A protein surface that mixes arginines and lysines with exposed aromatic rings poses an awkward chemical problem. Its charges are comfortable in water, its rings would rather be covered, and a binder has to accommodate both. The phage head closure protein from Faecalibacillus presents such a site, mostly along its β-strands.

Target sequence: MSSSIYDSSKLKRRIKIYRYLGQSDGAGGQLDDWPSKEGYEYVFSRWANVVPISGKYLYEARMAKEEITHDVIVRFNKKLFSLTSKKLHIDYDGRRFDVDYVIDVDDCHKFLKMRCIENHGKRRN

Starting minibinder, 81 residues: QNVTAKLEQLSDDTYKLYLNVDGVETTYTVKKTDDPLDLYATFDGGETLDADISNLDKPQALITFTDKDGKLKKEYDATIQ

All structures and binding outcomes here were computed, and none was measured.

In the starting model, binder D38, D50 and D52 formed salt bridges with target R46, while D35, D57 and D77 paired with target R75, K12 and R14, respectively. Binder L62 lay across target R14, S45, R46 and W47. A script chose the substitutions, and each design was built on and compared with the best one so far, called the reference.

Variant D52I was predicted to lower affinity. Binder D52, on strand 5, had rested against target R46 and W47, pairing with the arginine and hydrogen bonding to W47 through both its backbone and its side chain. The variant could not be placed reliably on the target. Isoleucine has neither a charge nor a side-chain hydrogen bond acceptor, which probably explained the loss.

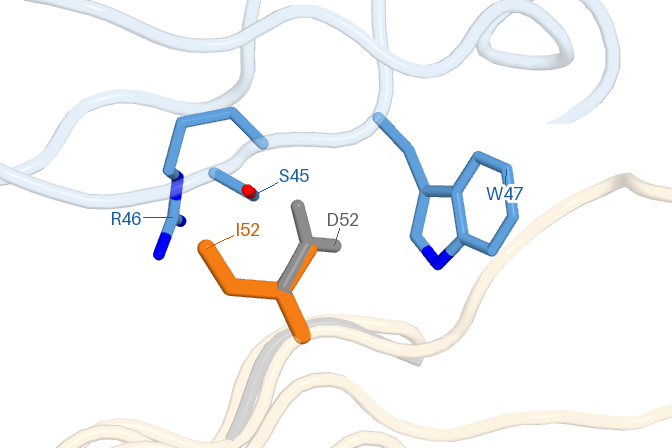
D52I laid onto the reference pose near target S45, R46 and W47, with the old side chain gray, the new one orange and target residues blue. Dashes in these pictures mark polar contacts in a single prediction; the description keeps to bonds found in a majority of the models.

F65L+T66S was evaluated next, and the predicted effect on binding was favorable. Neither of these strand 6 residues had made a lasting contact with the target. L65 still made none, but S66 hydrogen bonded to target K79. The smaller serine may have positioned its hydroxyl more freely, although the two substitutions were never separated. This design became the reference.

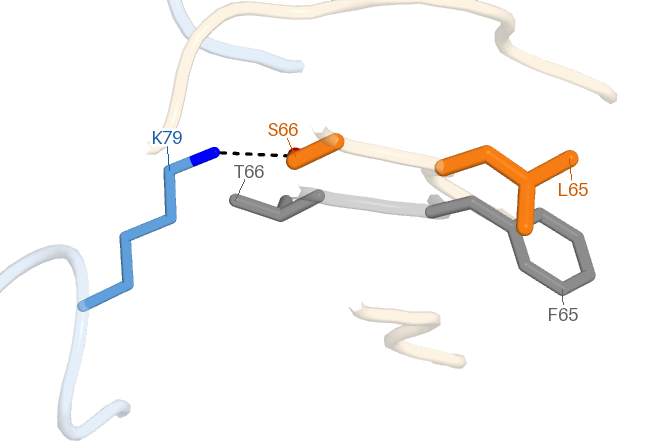
F65L+T66S, shown with target K79.

One would expect D52A+Q60N to bind much more weakly than the reference. Alanine removed the carboxylate that had engaged target R46 and the W47 backbone, while asparagine shortened a strand 6 residue that had only grazed W47. No dependable complex emerged. Given D52I, the missing aspartate was the likelier cause, but Q60N could have contributed.

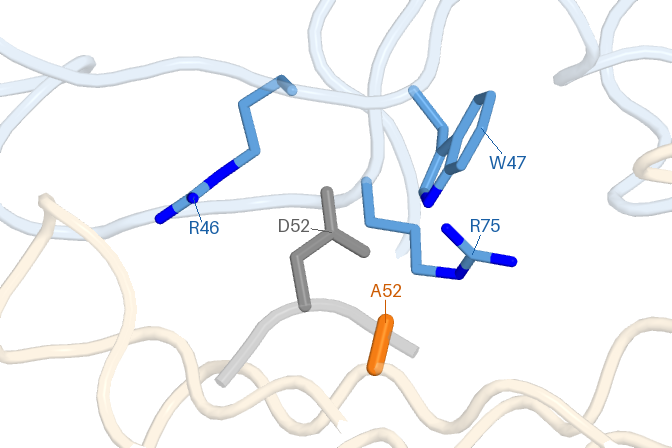
D52A, shown with target R46, W47 and R75.

Variant D52K+Q60I was modelled as strongly affinity-lowering. It put a positive charge where the binder had paired with target R46 and replaced the glutamine at the edge of target W47 with a hydrocarbon. Charge repulsion was a plausible part of the problem, though the binding geometry was too uncertain to show it.

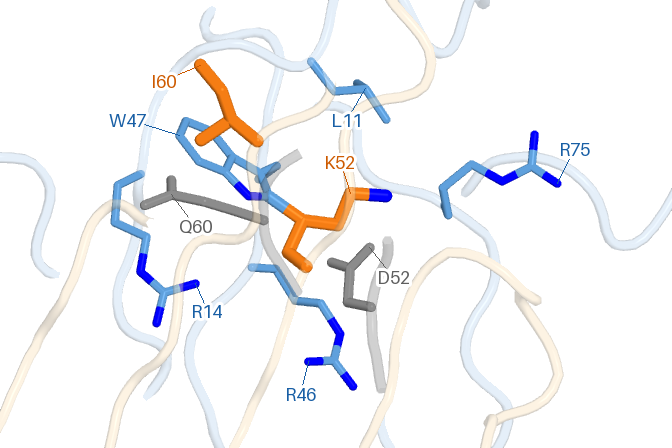
D52K+Q60I, shown with target L11, R14, R46, W47 and R75.

For E75K, the computed verdict was strongly unfavorable. Binder E75, on strand 7, had leaned on target Y42 and hydrogen bonded to Y42 and S45, including the S45 backbone. The variant had no convincing bound arrangement. Lysine reverses the charge and cannot accept hydrogen bonds as a carboxylate does, so this patch appeared to need an acceptor.

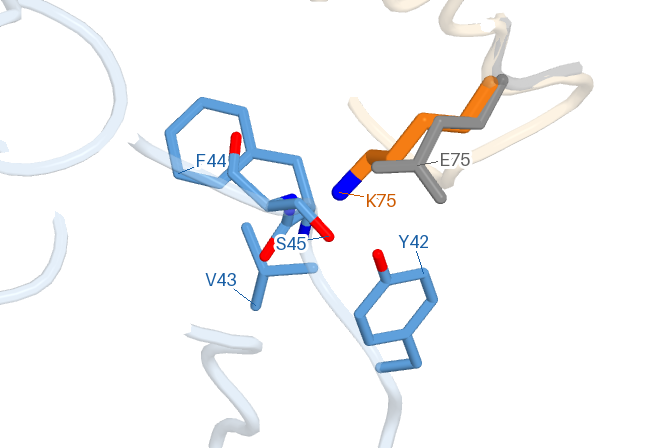
E75K laid onto the reference pose beside target Y42, V43, F44 and S45.

Q60G+L62E was expected to hold the target far more weakly. Binder L62, on strand 6, had covered target S45, R46 and W47, with Q60 just reaching W47. The new contacts could not be assigned with confidence. Burying glutamate in place of leucine may have been costly even beside an arginine, and glycine may also have loosened the strand.

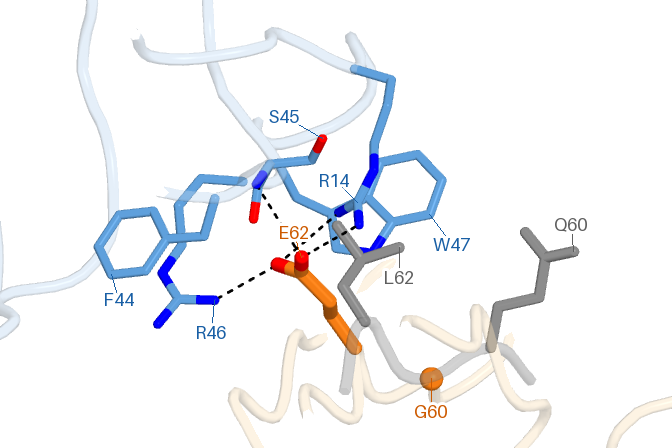
Q60G+L62E, shown with target R14, F44, S45, R46 and W47.

Variant D52Y was predicted to reduce affinity. In principle, tyrosine could stack against target R46 or W47, the residues the aspartate had engaged, but no reliable placement was found. A ring and a hydroxyl were apparently poor replacements for a compact negative charge.

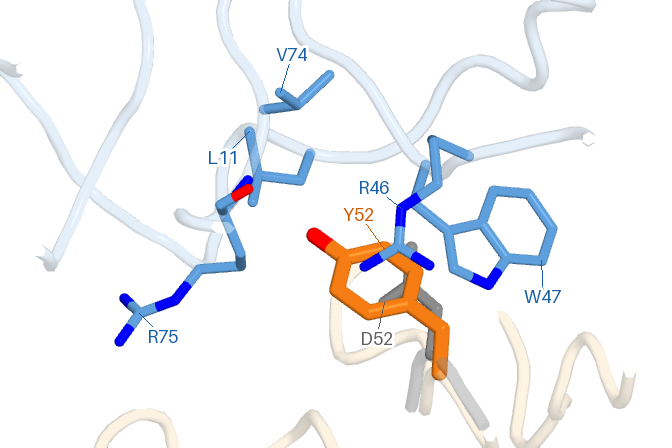
D52Y laid onto the reference pose among target L11, R46, W47, V74 and R75.

When L72N was evaluated, the prediction was strongly favorable. This binder loop leucine had rested on target Y42, whereas asparagine made no persistent contact. Elsewhere, binder T64 gained packing and a hydrogen bond with Y42, and binder D50 traded a hydrogen bond to target N77 for contact with F44. Releasing the loop may have let the strands settle better against the target. L72N was carried forward.

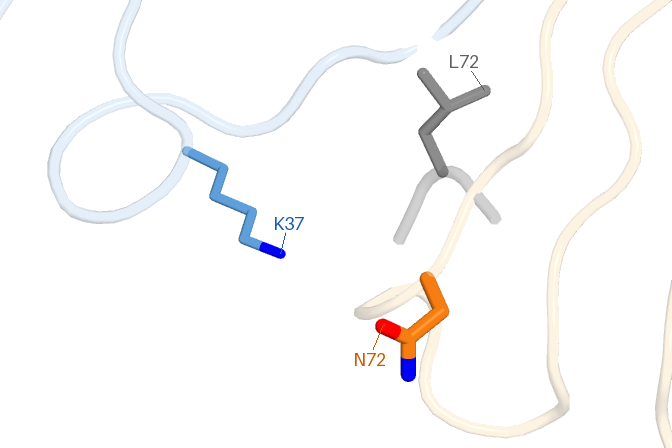
L72N with the earlier binder laid onto the new pose, shown with target K37.

One would expect T64I+K71E to bind far less tightly than this new reference. Binder T64 had touched target Y42 and F44 and hydrogen bonded to Y42, while loop residue K71 had no regular partner. The resulting complex was too uncertain to read. Isoleucine keeps threonine's branching but lacks its hydroxyl, a possible explanation, although the charge reversal could also have mattered.

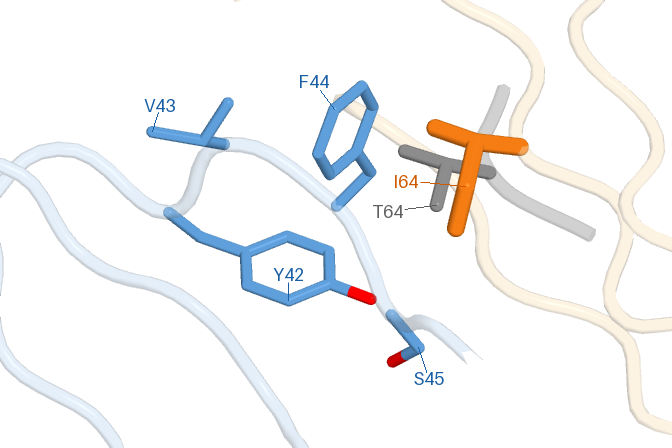
T64I, shown with target Y42, V43, F44 and S45.

Variant D52M+S54A was computed to lower affinity sharply. Binder D52 had still been engaging target R46 and W47, and loop residue S54 had lain against target R75. The variant lacked a trustworthy binding mode. Methionine's flexibility presumably could not replace the aspartate's polar bonds, while the contribution of S54A remained unknown.

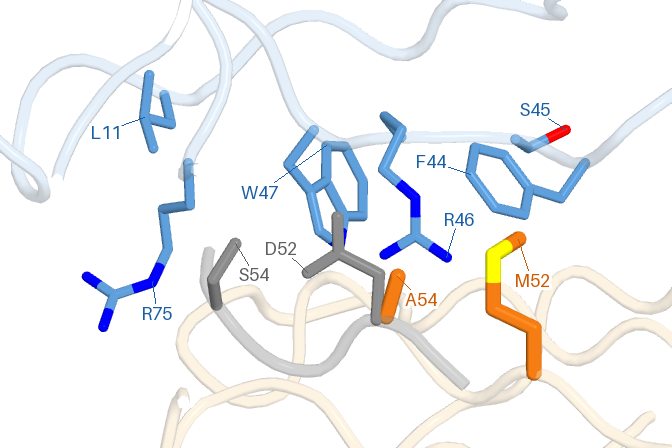
D52M+S54A laid onto the reference pose, with target residues including R46, W47 and R75.

The predicted effect of L56A+K58N was strongly favorable. In this binder loop, L56 had touched target S8 and K58 had brushed W47, and neither replacement kept a steady contact. The binder also lost the D50 salt bridge to target R46 and the packing of N55 on W47 and D57 on K12. In exchange, D50 paired with target K79, D52 added a salt bridge to R75, and the I53 backbone hydrogen bonded to R75. Smaller loop residues may have allowed this rearrangement of strand 5. Both substitutions entered the reference, their separate effects unresolved.

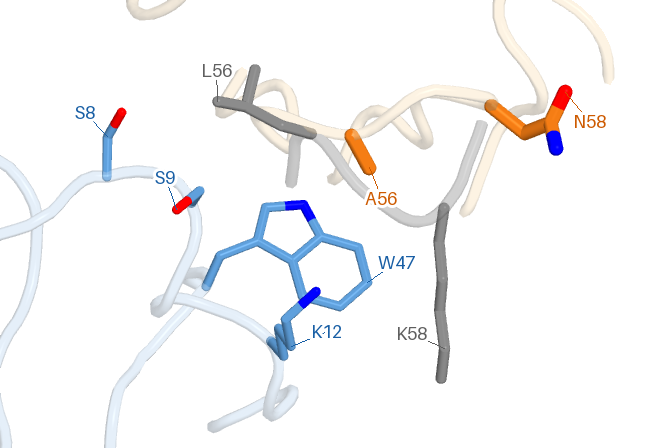
L56A+K58N, shown with target S8, S9, K12 and W47.

L37Q was expected to bind much more weakly. Binder L37, in a loop, had rested against target R75. Glutamine hydrogen bonded to target N77 instead, and the binder shifted. Although S54 now touched R75, the binder lost the D52 salt bridge and I53 backbone bond to that arginine, along with the D52 backbone bond to W47. The new hydrogen bond seemed to come at the cost of a better alignment.

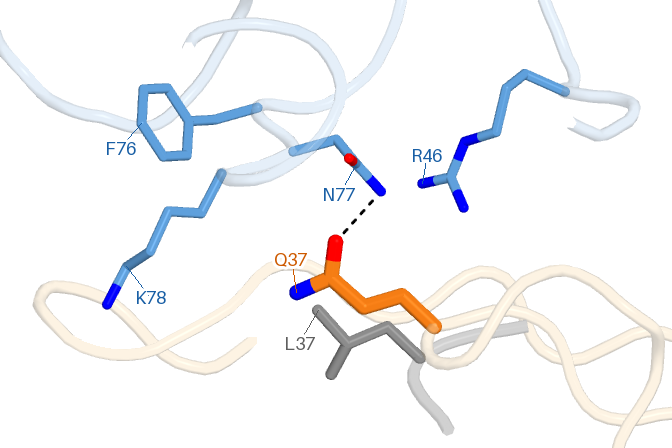
L37Q with the earlier binder laid onto the new pose, near target R46, F76, N77 and K78.

Variant A51L+D77E was predicted to be strongly affinity-lowering. The local contacts did not explain this: binder position 51 still only skimmed target R46, and E77 kept the salt bridge to target R14 while adding contact with W47. Farther away, binder S54, N55 and D57 gained contacts, but D52 and I53 lost the same bonds as in L37Q, suggesting an indirect disturbance of strand 5.

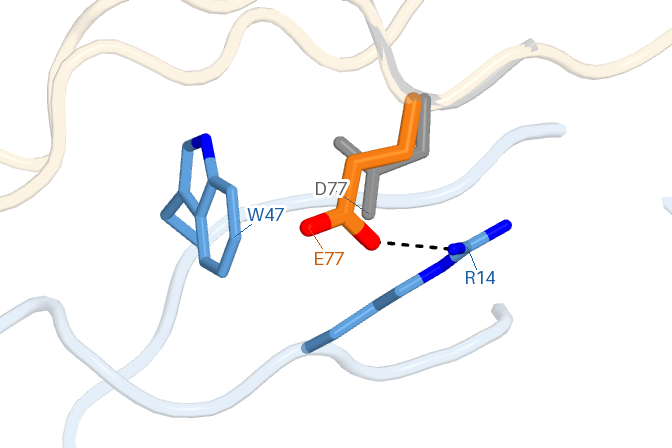
D77E, shown with target R14 and W47.

D38Y+I53V received an unfavorable binding prediction. On strand 4, tyrosine exchanged the salt bridge with target R46 for packing against R46, R75 and N77 and a hydrogen bond to the R75 backbone. Binder V53 lost its hold on R75, and D52 lost its R46 salt bridge and its own backbone's bond to W47. The added packing apparently could not compensate, even with binder D50 returning to R46.

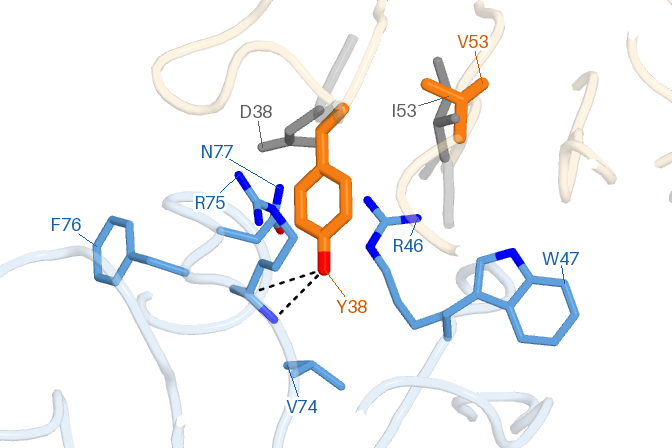
D38Y+I53V, shown with target residues including R46, W47, R75 and N77.

One would expect L37D to bind less tightly than the reference. An acid near target R75 might seem a natural match, but the aspartate found no stable partner where leucine had packed. Binder N55 and D57 gained contacts, while D52 and I53 again lost their R75 bonds and the D52 backbone let go of W47. Together with L37Q, this suggested that position 37 served as a nonpolar support for the arginine.

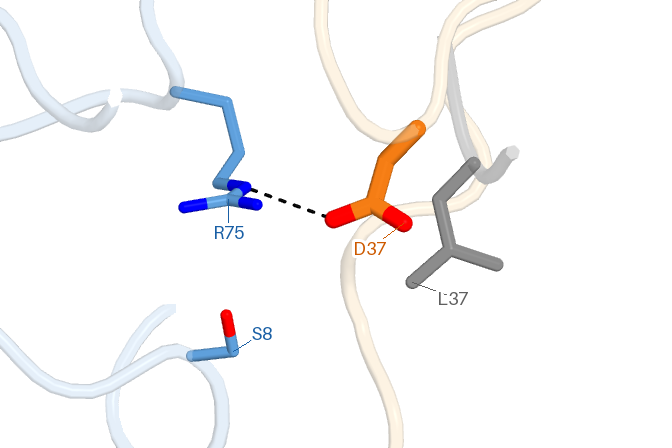
L37D, shown with target S8 and R75.

Variant I53L+E75D was modelled as affinity-lowering. Binder L53 lost the backbone bond to target R75 and only brushed W47. D75 kept its interactions with target Y42 and added a hydrogen bond to S45, but lacked the salt bridge that E75 had by now formed with K16. Binder L37 also lost its packing on R75, and D52 its salt bridge there. Altered branching, shorter reach or both may have been responsible.

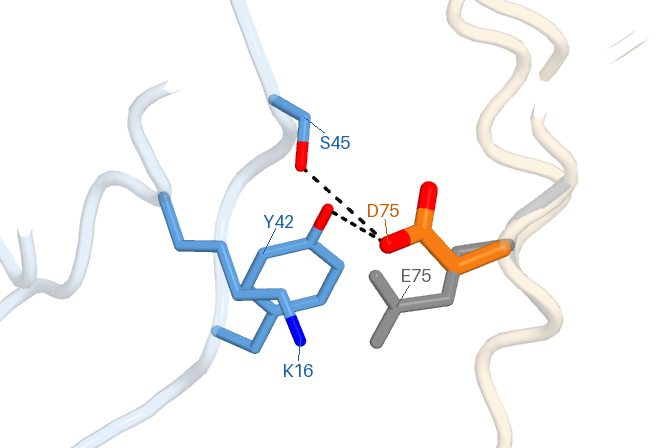
E75D, shown with target K16, Y42 and S45.

For D38N+I53E, the computed effect was strongly unfavorable. Neutral N38 gave up the salt bridge with target R46, and E53 lost the backbone bond to R75 without finding a partner for its charge. Binder D35 and L37 stopped packing against R75, and D50 switched from target K79 to R46. The net charge was unchanged, suggesting that the placement of the acids mattered.

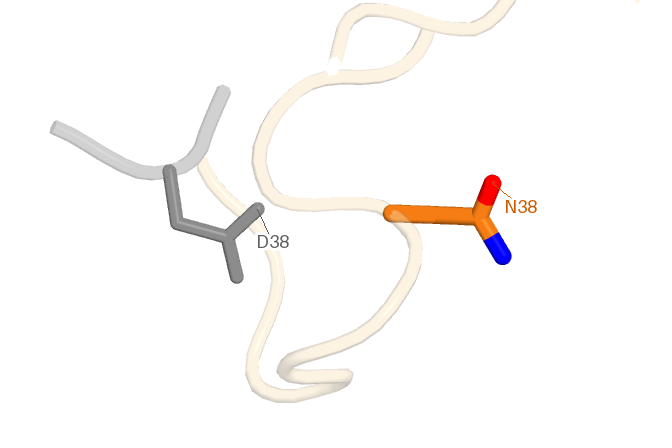
D38N, with the earlier binder laid onto the new pose.

The best design overall was L56A+K58N+F65L+T66S+L72N. It had a confidently modelled interface and was predicted to bind far better than the starting minibinder.

Final sequence: QNVTAKLEQLSDDTYKLYLNVDGVETTYTVKKTDDPLDLYATFDGGETLDADISNADNPQALITLSDKDGKNKKEYDATIQ

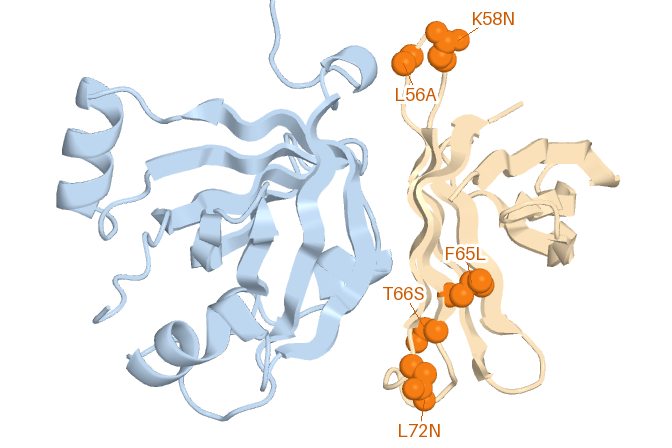
The final complex, with the target pale blue, the binder pale orange and the substituted side chains as orange spheres.

The predictions favored a binder with precisely placed acids. At the center was D52, which paired with target R46 and R75 and hydrogen bonded to W47, and every design that replaced it fared worse. Around it, binder D35 paired with target R75, D38 with R46, D50 with K79, E75 with K16 and D77 with R14. Binder K73 supplied the opposite charge for target E41.

Between those charges, the models favored leucine at binder position 37 against target R75, leucine at 62 over R46 and W47, and a small hydroxyl-bearing residue at 64 beside Y42. They also favored isoleucine at 53, with its backbone bonded to R75. Of these four positions, only 37 was tested alone. Smaller residues at loop positions 56, 58 and 72 were preferred even though they gave up contacts of their own.

The changes to avoid, by these predictions, were removing the aspartate at 52, reversing the charge at 75, making 37 polar, and accepting a new local contact at the expense of the bonds between the binder's strand 5 and target W47 and R75.